Researcher: The target is a LysM domain-containing protein from Alicyclobacillus, possibly just one domain of it, and the binder is a nanobody, numbered sequentially along its chain.

Target: MGTFVLLIEALLVLRVMPPGFDGWKSVTVGPGQTLWELGELYCPNTDPRYVVGAIETRNHIGANIQPGDVLWVPTKSVSMWARLVF

Starting nanobody: QVQLQESGGGLVQPGGSLRLSCAASGSISGIEYLGWYRQPPGKQREWVATISRSGSTGYADSVKGRFAISRDNAKNTVYLQMNDLKPEDTAVYYCNAYEGGRESWGQGTQVTVSS

Here is the predicted structure of the unmutated complex.
């Protein structure tokens, strides 16, 4: 009884987890480009808040980038749901 | 922790317009990201639009050019203007806030586009 309820609650939490990312490629920052713009360019149709966060985490950087910086940028999002169930 | 309440949903004919509102229980001026998601019948919740604290906006491809997100910090309200509505836009629409590593969600408002 209690174990079943806890499992349902865990599954509900998994449904709201932020996306994962894949298809990482190396990109050189151009003049005036921001992480928001890079996210929209390379990982479109995905909530930019998570794409920007993924770029910052992967590259160990903050929002301030310079032309000529080389960054790993994702190209697609992946649902974390199936990975955590198994 | 901010509480969010959506309103403005309803039944509309294809090609029509609706404006959704999301009222926050507290100040939204410091909230880094505010957004809209939707859940169509029988489908997973999908991203619709996001607006940053600085006013940068992003949209899902399926709604670009038809929907506009905005925030009114003085009224602690986020809006989604929906134009040229299509049957595919039928869903429960959820307002979302992200601040300090925490997400807040509203309870949702139903939008139905049908002739």
């Amino acid at each position: 009884m209690g174990t079943f309820v806890l499992l349902i609650e865990a599954l509900l939490v998994l449904r709201v987890m932020p996306p994962g990312f894949d298809g990482w490629k190396s990109v050189t920052v151009g003049p005036g480009q921001t992480l928001w713009e890079l996210g929209e360019l390379y990982c479109p149709n995905t909530d930019p808040r998570y794409v920007v966060g993924a770029i910052e985490t992967r590259n160990h950087i903050g929002a301030n980038i310079q032309p000529g910086d080389v960054l790993w940028v994702p190209t697609k999002s992946v649902s974390m749901w199936a990975r955590l169930v198994f | 922790q901010v509480q969010l309440q959506e309103s403005g949903g309803g039944l509309v004919q294809p090609g029509g317009s609706l404006r959704l509102s999301c009222a926050a229980s507290g100040s939204i001026s410091g909230i880094e990201y505010l957004g809209w998601y939707r859940q169509p019948p029988g489908k997973q919740r999908e991203w619709v639009a996001t607006i940053s604290r600085s006013g940068s906006t992003g949209y899902a491809d399926s709604v670009k050019g038809r929907f506009a997100i905005s925030r009114d910090n003085a009224k602690n309200t986020v809006y989604l203007q929906m134009n040229d509505l299509k049957p595919e836009d039928t869903a429960v629409y959820y307002c979302n806030a992200y601040e300090g590593g925490r997400e807040s969600w509203g309870q949702g408002t139903q939008v139905t586009v049908s002739s």

Where is the site?

Modeller: It includes the target's helical residues W36, E40, P48, R49 and Y50, and loop residues V16, N45, T46 and D47. All structures and binding outcomes here are computed, not measured.

Researcher: Each candidate is compared with the parent sequence, the best design so far. Take binder substitutions G58->L, N96->K and Y98->K. In CDR2, G58 grazes target W36, E40 and P48; in CDR3, N96 hydrogen-bonds to target R49 and Y98 rests against it. Is predicted binding up, down or flat?

Modeller: Far down, with no reliable pose. Two lysines beside R49 could repel it, though the substitutions can't be judged separately.

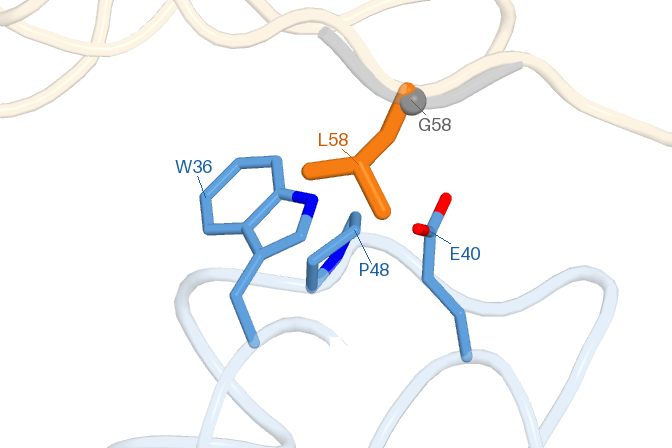
G58->L overlaid on the parent pose near W36, E40 and P48, with the old residue gray, the new orange and target residues blue. Throughout, dashed lines are the polar contacts of just the one model drawn; the text counts only contacts that most of the models share.

Researcher: Weaker or stronger with Y33->L, T57->I and Y98->H? Y33, in CDR1, lies against target W36 and R49, T57 in CDR2 skims target W36 and E40, and Y98 contacts R49.

Modeller: Much weaker in prediction, without a dependable placement. Losing both tyrosines around R49 may be responsible.

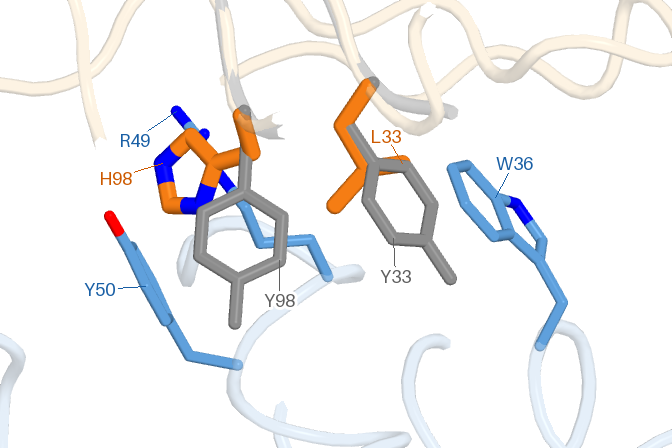
Y33->L and Y98->H overlaid on the parent pose, with target W36, R49 and Y50.

Researcher: Is T50->I an upgrade? This CDR2 threonine hydrogen-bonds to target D47.

Modeller: No, a large predicted downgrade, and the docking becomes uncertain. Isoleucine is also branched but has no hydroxyl, which probably costs D47 a partner.

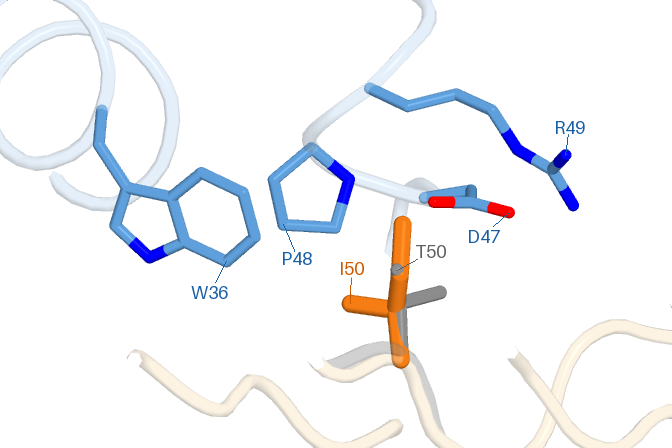
T50->I overlaid on the parent pose, with target W36, D47, P48 and R49.

Researcher: Consider E32->D, S56->I and G100->S. S56, in CDR2, touches target W36; E32 in CDR1 and G100 in CDR3 make no consistent contact. Up, down or flat?

Modeller: Sharply down, with no credible complex predicted. Isoleucine might crowd W36, or the other substitutions might reshape their loops.

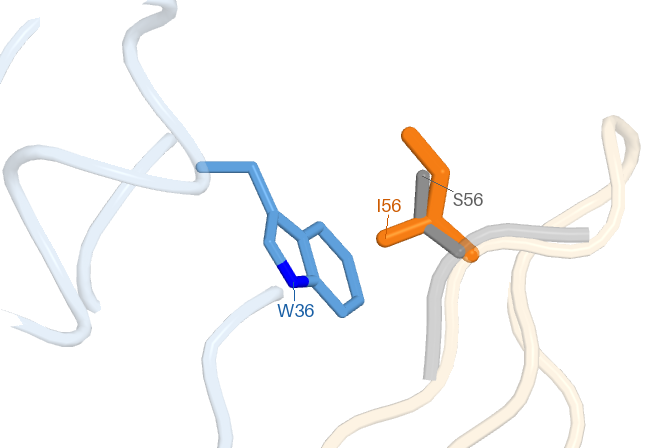
S56->I overlaid on the parent pose, beside target W36.

Researcher: Weaker or stronger with Y33->F, at the tyrosine meeting target W36 and R49?

Modeller: Predicted to be far weaker, with no trustworthy pose. Only the hydroxyl is removed, so it seems to matter, although the parent's contacts show no hydrogen bond to explain why.

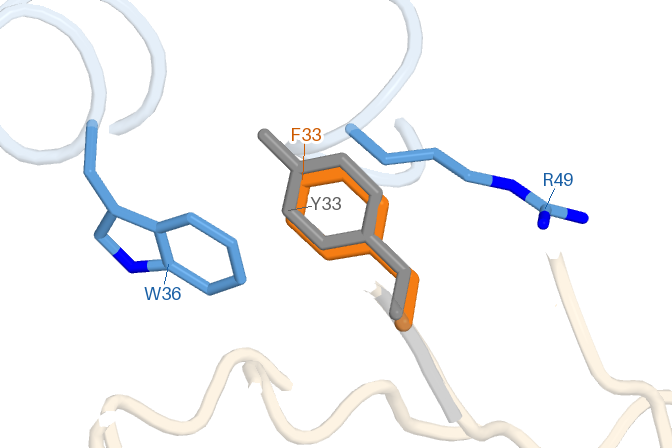
Y33->F with target W36 and R49.

Researcher: Is Y98->H alone an upgrade? The tyrosine leans on target R49.

Modeller: No, a steep computed downgrade, and the pose is unresolved. Histidine's smaller ring may be a poorer partner for arginine.

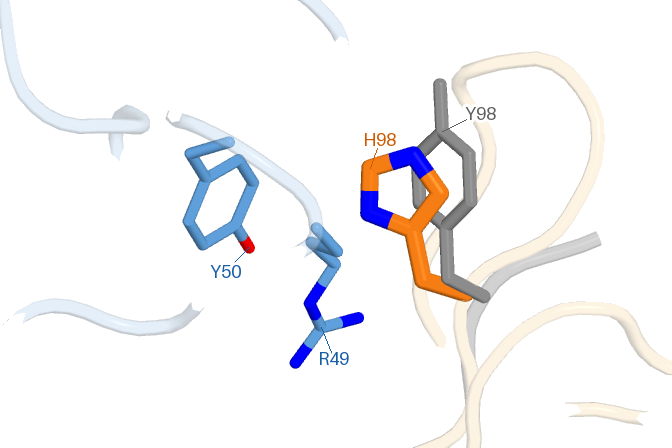
Y98->H overlaid on the parent pose, with target R49 and Y50.

Researcher: What about Y33->E, N96->W and Y98->E? All three original residues contact target R49, N96 through a hydrogen bond, and Y33 also meets W36. Up, down or flat?

Modeller: Well down in the predictions, with no settled arrangement. Glutamates could complement R49, but losing Y33 or accommodating tryptophan may outweigh that. No single substitution can be blamed.

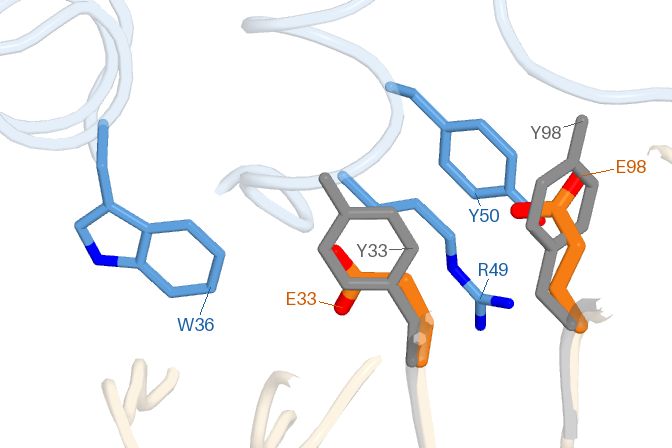
Y33->E and Y98->E overlaid on the parent pose, with target W36, R49 and Y50.

Researcher: Weaker or stronger with Y33->R, replacing the ring against target W36 and R49?

Modeller: Much weaker, as modelled, and not reliably docked. Arginine can stack on tryptophan, but here it would bring positive charge near R49. As with phenylalanine, the position appears to prefer tyrosine itself.

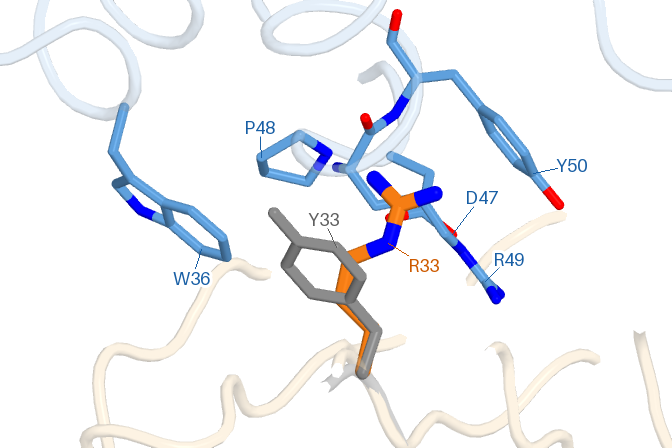
Y33->R overlaid on the parent pose, with target W36, D47, P48, R49 and Y50.

Researcher: Is the combination T50->R, T57->Y and E103->D an upgrade? T50 hydrogen-bonds to target D47, and T57 brushes W36 and E40. E103, in CDR3, forms a salt bridge with target R49 and a hydrogen bond with Y50.

Modeller: No, a major predicted downgrade, leaving the pose in doubt. The larger CDR2 residues may not fit, and aspartate may not reach E103's partners.

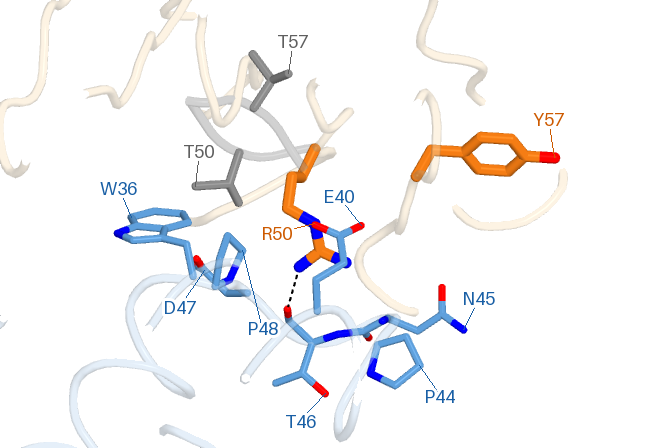
T50->R and T57->Y with target W36, E40 and the stretch from P44 to P48.

Researcher: N96->S changes the asparagine that hydrogen-bonds to target R49. Up, down or flat?

Modeller: Predicted binding is far down, with no convincing placement. Serine stays polar but may be too short to contact R49.

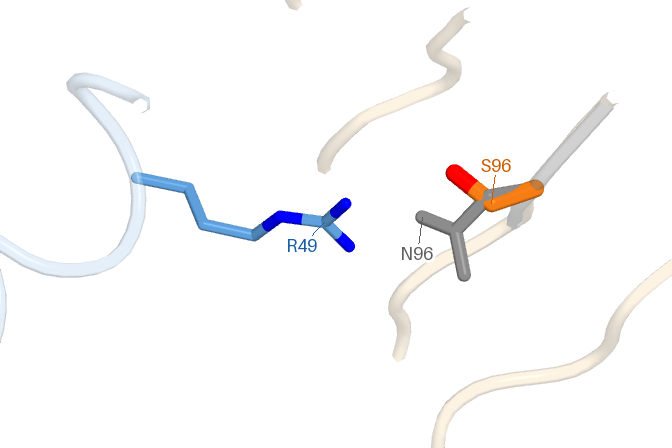
N96->S overlaid on the parent pose, beside target R49.

Researcher: Weaker or stronger with Y33->S, T50->E and Y98->I? The tyrosines contact target R49, Y33 also touches W36, and T50 hydrogen-bonds to D47.

Modeller: Far weaker by prediction, and no dependable complex emerges. Both rings go and an acid approaches D47; any of these could hurt.

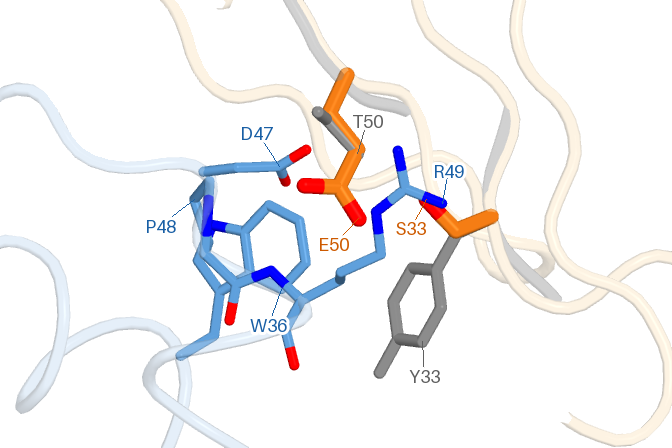
T50->E and Y33->S overlaid on the parent pose, with target W36, D47, P48 and R49.

Researcher: Is G58->D an upgrade? The glycine sits lightly against target W36, E40 and P48.

Modeller: No, a large computed downgrade, with an uncertain pose. Aspartate probably repels E40, and may be cramped too.

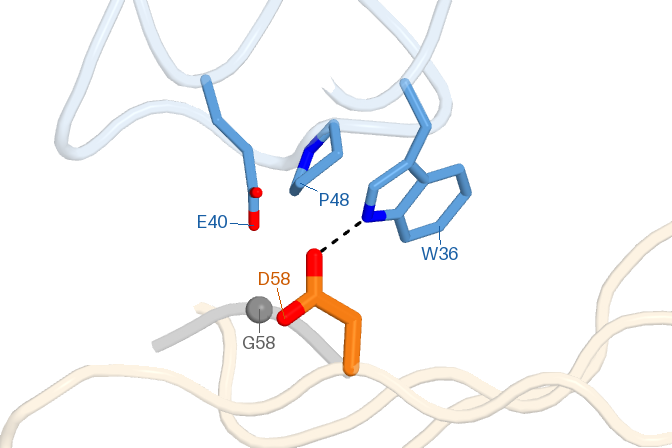
G58->D with target W36, E40 and P48.

Researcher: E103->R replaces the glutamate that pairs with target R49 and hydrogen-bonds to Y50. Up, down or flat?

Modeller: Steeply down, with no reliable docking predicted. Reversing the charge likely turns attraction to R49 into repulsion.

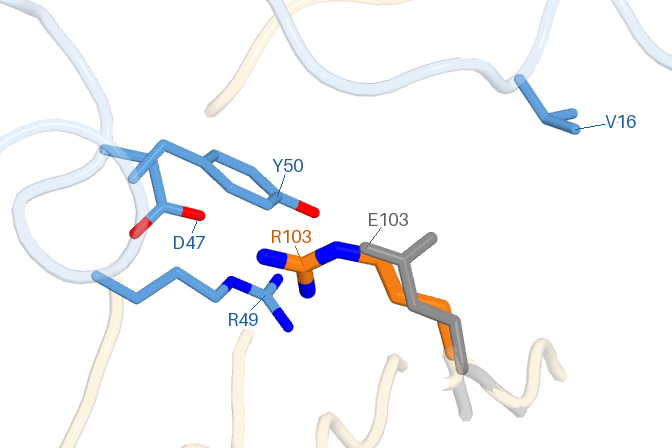
E103->R overlaid on the parent pose, with target V16, D47, R49 and Y50.

Researcher: Weaker or stronger with Y98->T, at the ring resting on target R49?

Modeller: Expected to be much weaker, without a credible pose. Threonine offers neither a broad face nor a negative charge, so it may leave R49 poorly held.

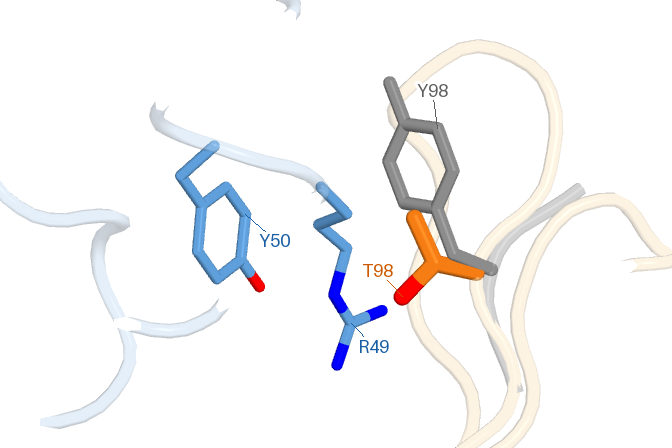
Y98->T overlaid on the parent pose, with target R49 and Y50.

Researcher: Is the combination G58->S, Y98->E and E99->K an upgrade? G58 grazes target W36, E40 and P48, Y98 lies against R49, and E99 in CDR3 has no lasting target contact.

Modeller: Yes, a predicted upgrade, and all three enter the parent sequence. Binder S58 nestles against W36, E40 and P48 and hydrogen-bonds to E40. E98 keeps contact with R49 and adds a salt bridge, while K99 makes no persistent contact. Elsewhere, binder T50 presses against target D47, and framework D61 gains a hydrogen bond to target N45.

A small hydroxyl plausibly suits E40, and an acid suits R49, but no substitution is isolated. Y98->E also appeared in a much poorer candidate, so its company seems to matter.

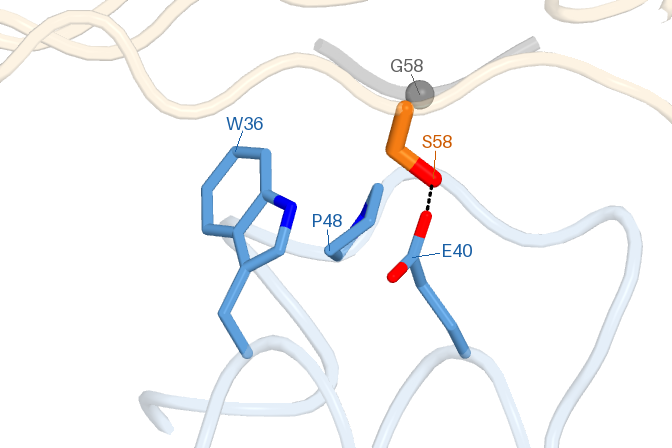
G58->S with target W36, E40 and P48.

Researcher: From that new parent sequence, take S58->E. The serine touches target W36 and P48 and hydrogen-bonds to E40. Up, down or flat?

Modeller: Far down in prediction, with no trustworthy placement, so serine stays. Glutamate would replace a hydrogen-bond donor with a larger group that repels E40, consistent with the aspartate result.

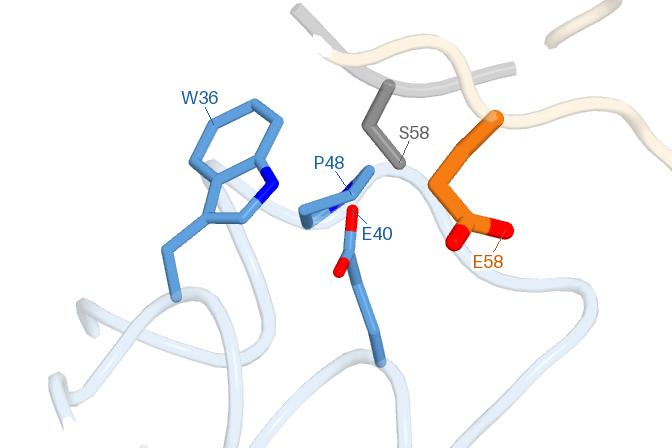
S58->E overlaid on the parent pose, with target W36, E40 and P48.

Researcher: Weaker or stronger with N96->L? The asparagine still hydrogen-bonds to target R49.

Modeller: Predicted to be stronger, and the substitution is kept. Leucine trades the hydrogen bond for close packing against R49. Binder T50 now touches R49, and E103 gains salt-bridge contact with it. Meanwhile T50 loses its packing against D47, S58 its packing against E40, and D61 its added hydrogen bond to N45.

With E98 and E103 balancing the arginine's charge, a nonpolar neighbour of asparagine's size may serve better. Serine may be too small and lysine or tryptophan ill-suited, though those were tried in the starting background, the latter two with other changes.

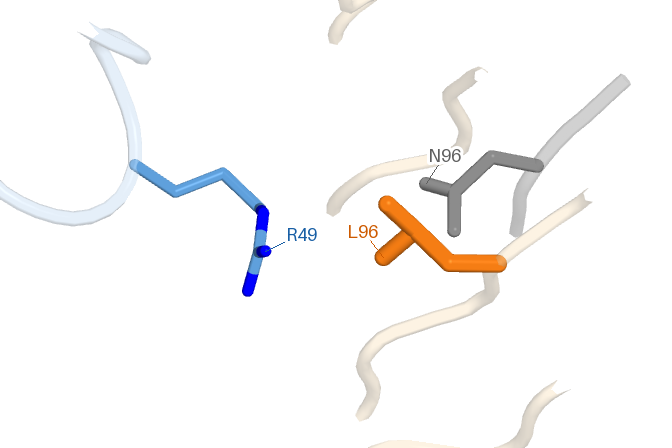
N96->L beside target R49.

Researcher: Which design is best overall?

Modeller: The one carrying G58->S, N96->L, Y98->E and E99->K. It has a confident modelled interface and is predicted to bind far better than the start.

Final nanobody: QVQLQESGGGLVQPGGSLRLSCAASGSISGIEYLGWYRQPPGKQREWVATISRSGSTSYADSVKGRFAISRDNAKNTVYLQMNDLKPEDTAVYYCLAEKGGRESWGQGTQVTVSS

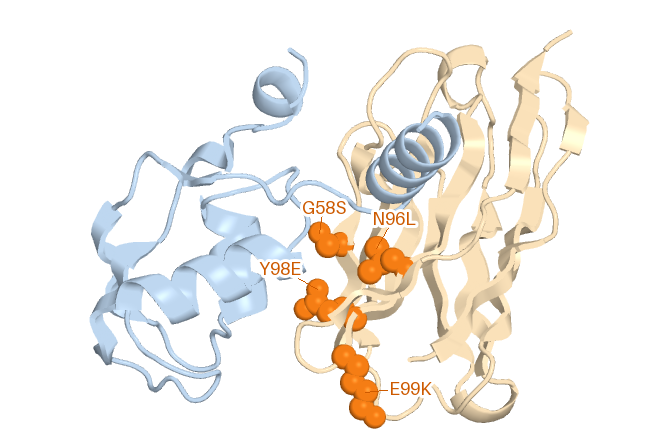
The final complex, target pale blue and binder pale orange, with side chains that differ from the start as orange spheres.

Researcher: What does this target want from a binder?

Modeller: The predictions favor surrounding target R49 with acids and close-fitting side chains: glutamates at binder 98 and 103, leucine at 96 and tyrosine at 33, where even phenylalanine fares badly. Target D47 takes hydrogen bonds from binder T50 and framework Y37. Target W36 rests against Y33, T50 and serines 52, 56 and 58, the last also hydrogen-bonding to target E40.

Other framework residues, never varied here, complete the interface: W47 covers target N45 through P48, D61 meets N45, R45 meets V16 and Q44 meets W81.

The predictions disfavor positive charge beside R49, acids at binder 58, losing the hydroxyl at 33 or 50, serine at 96, and histidine or threonine at 98. Bulkier CDR2 residues also look risky, though much of that evidence comes from combined substitutions.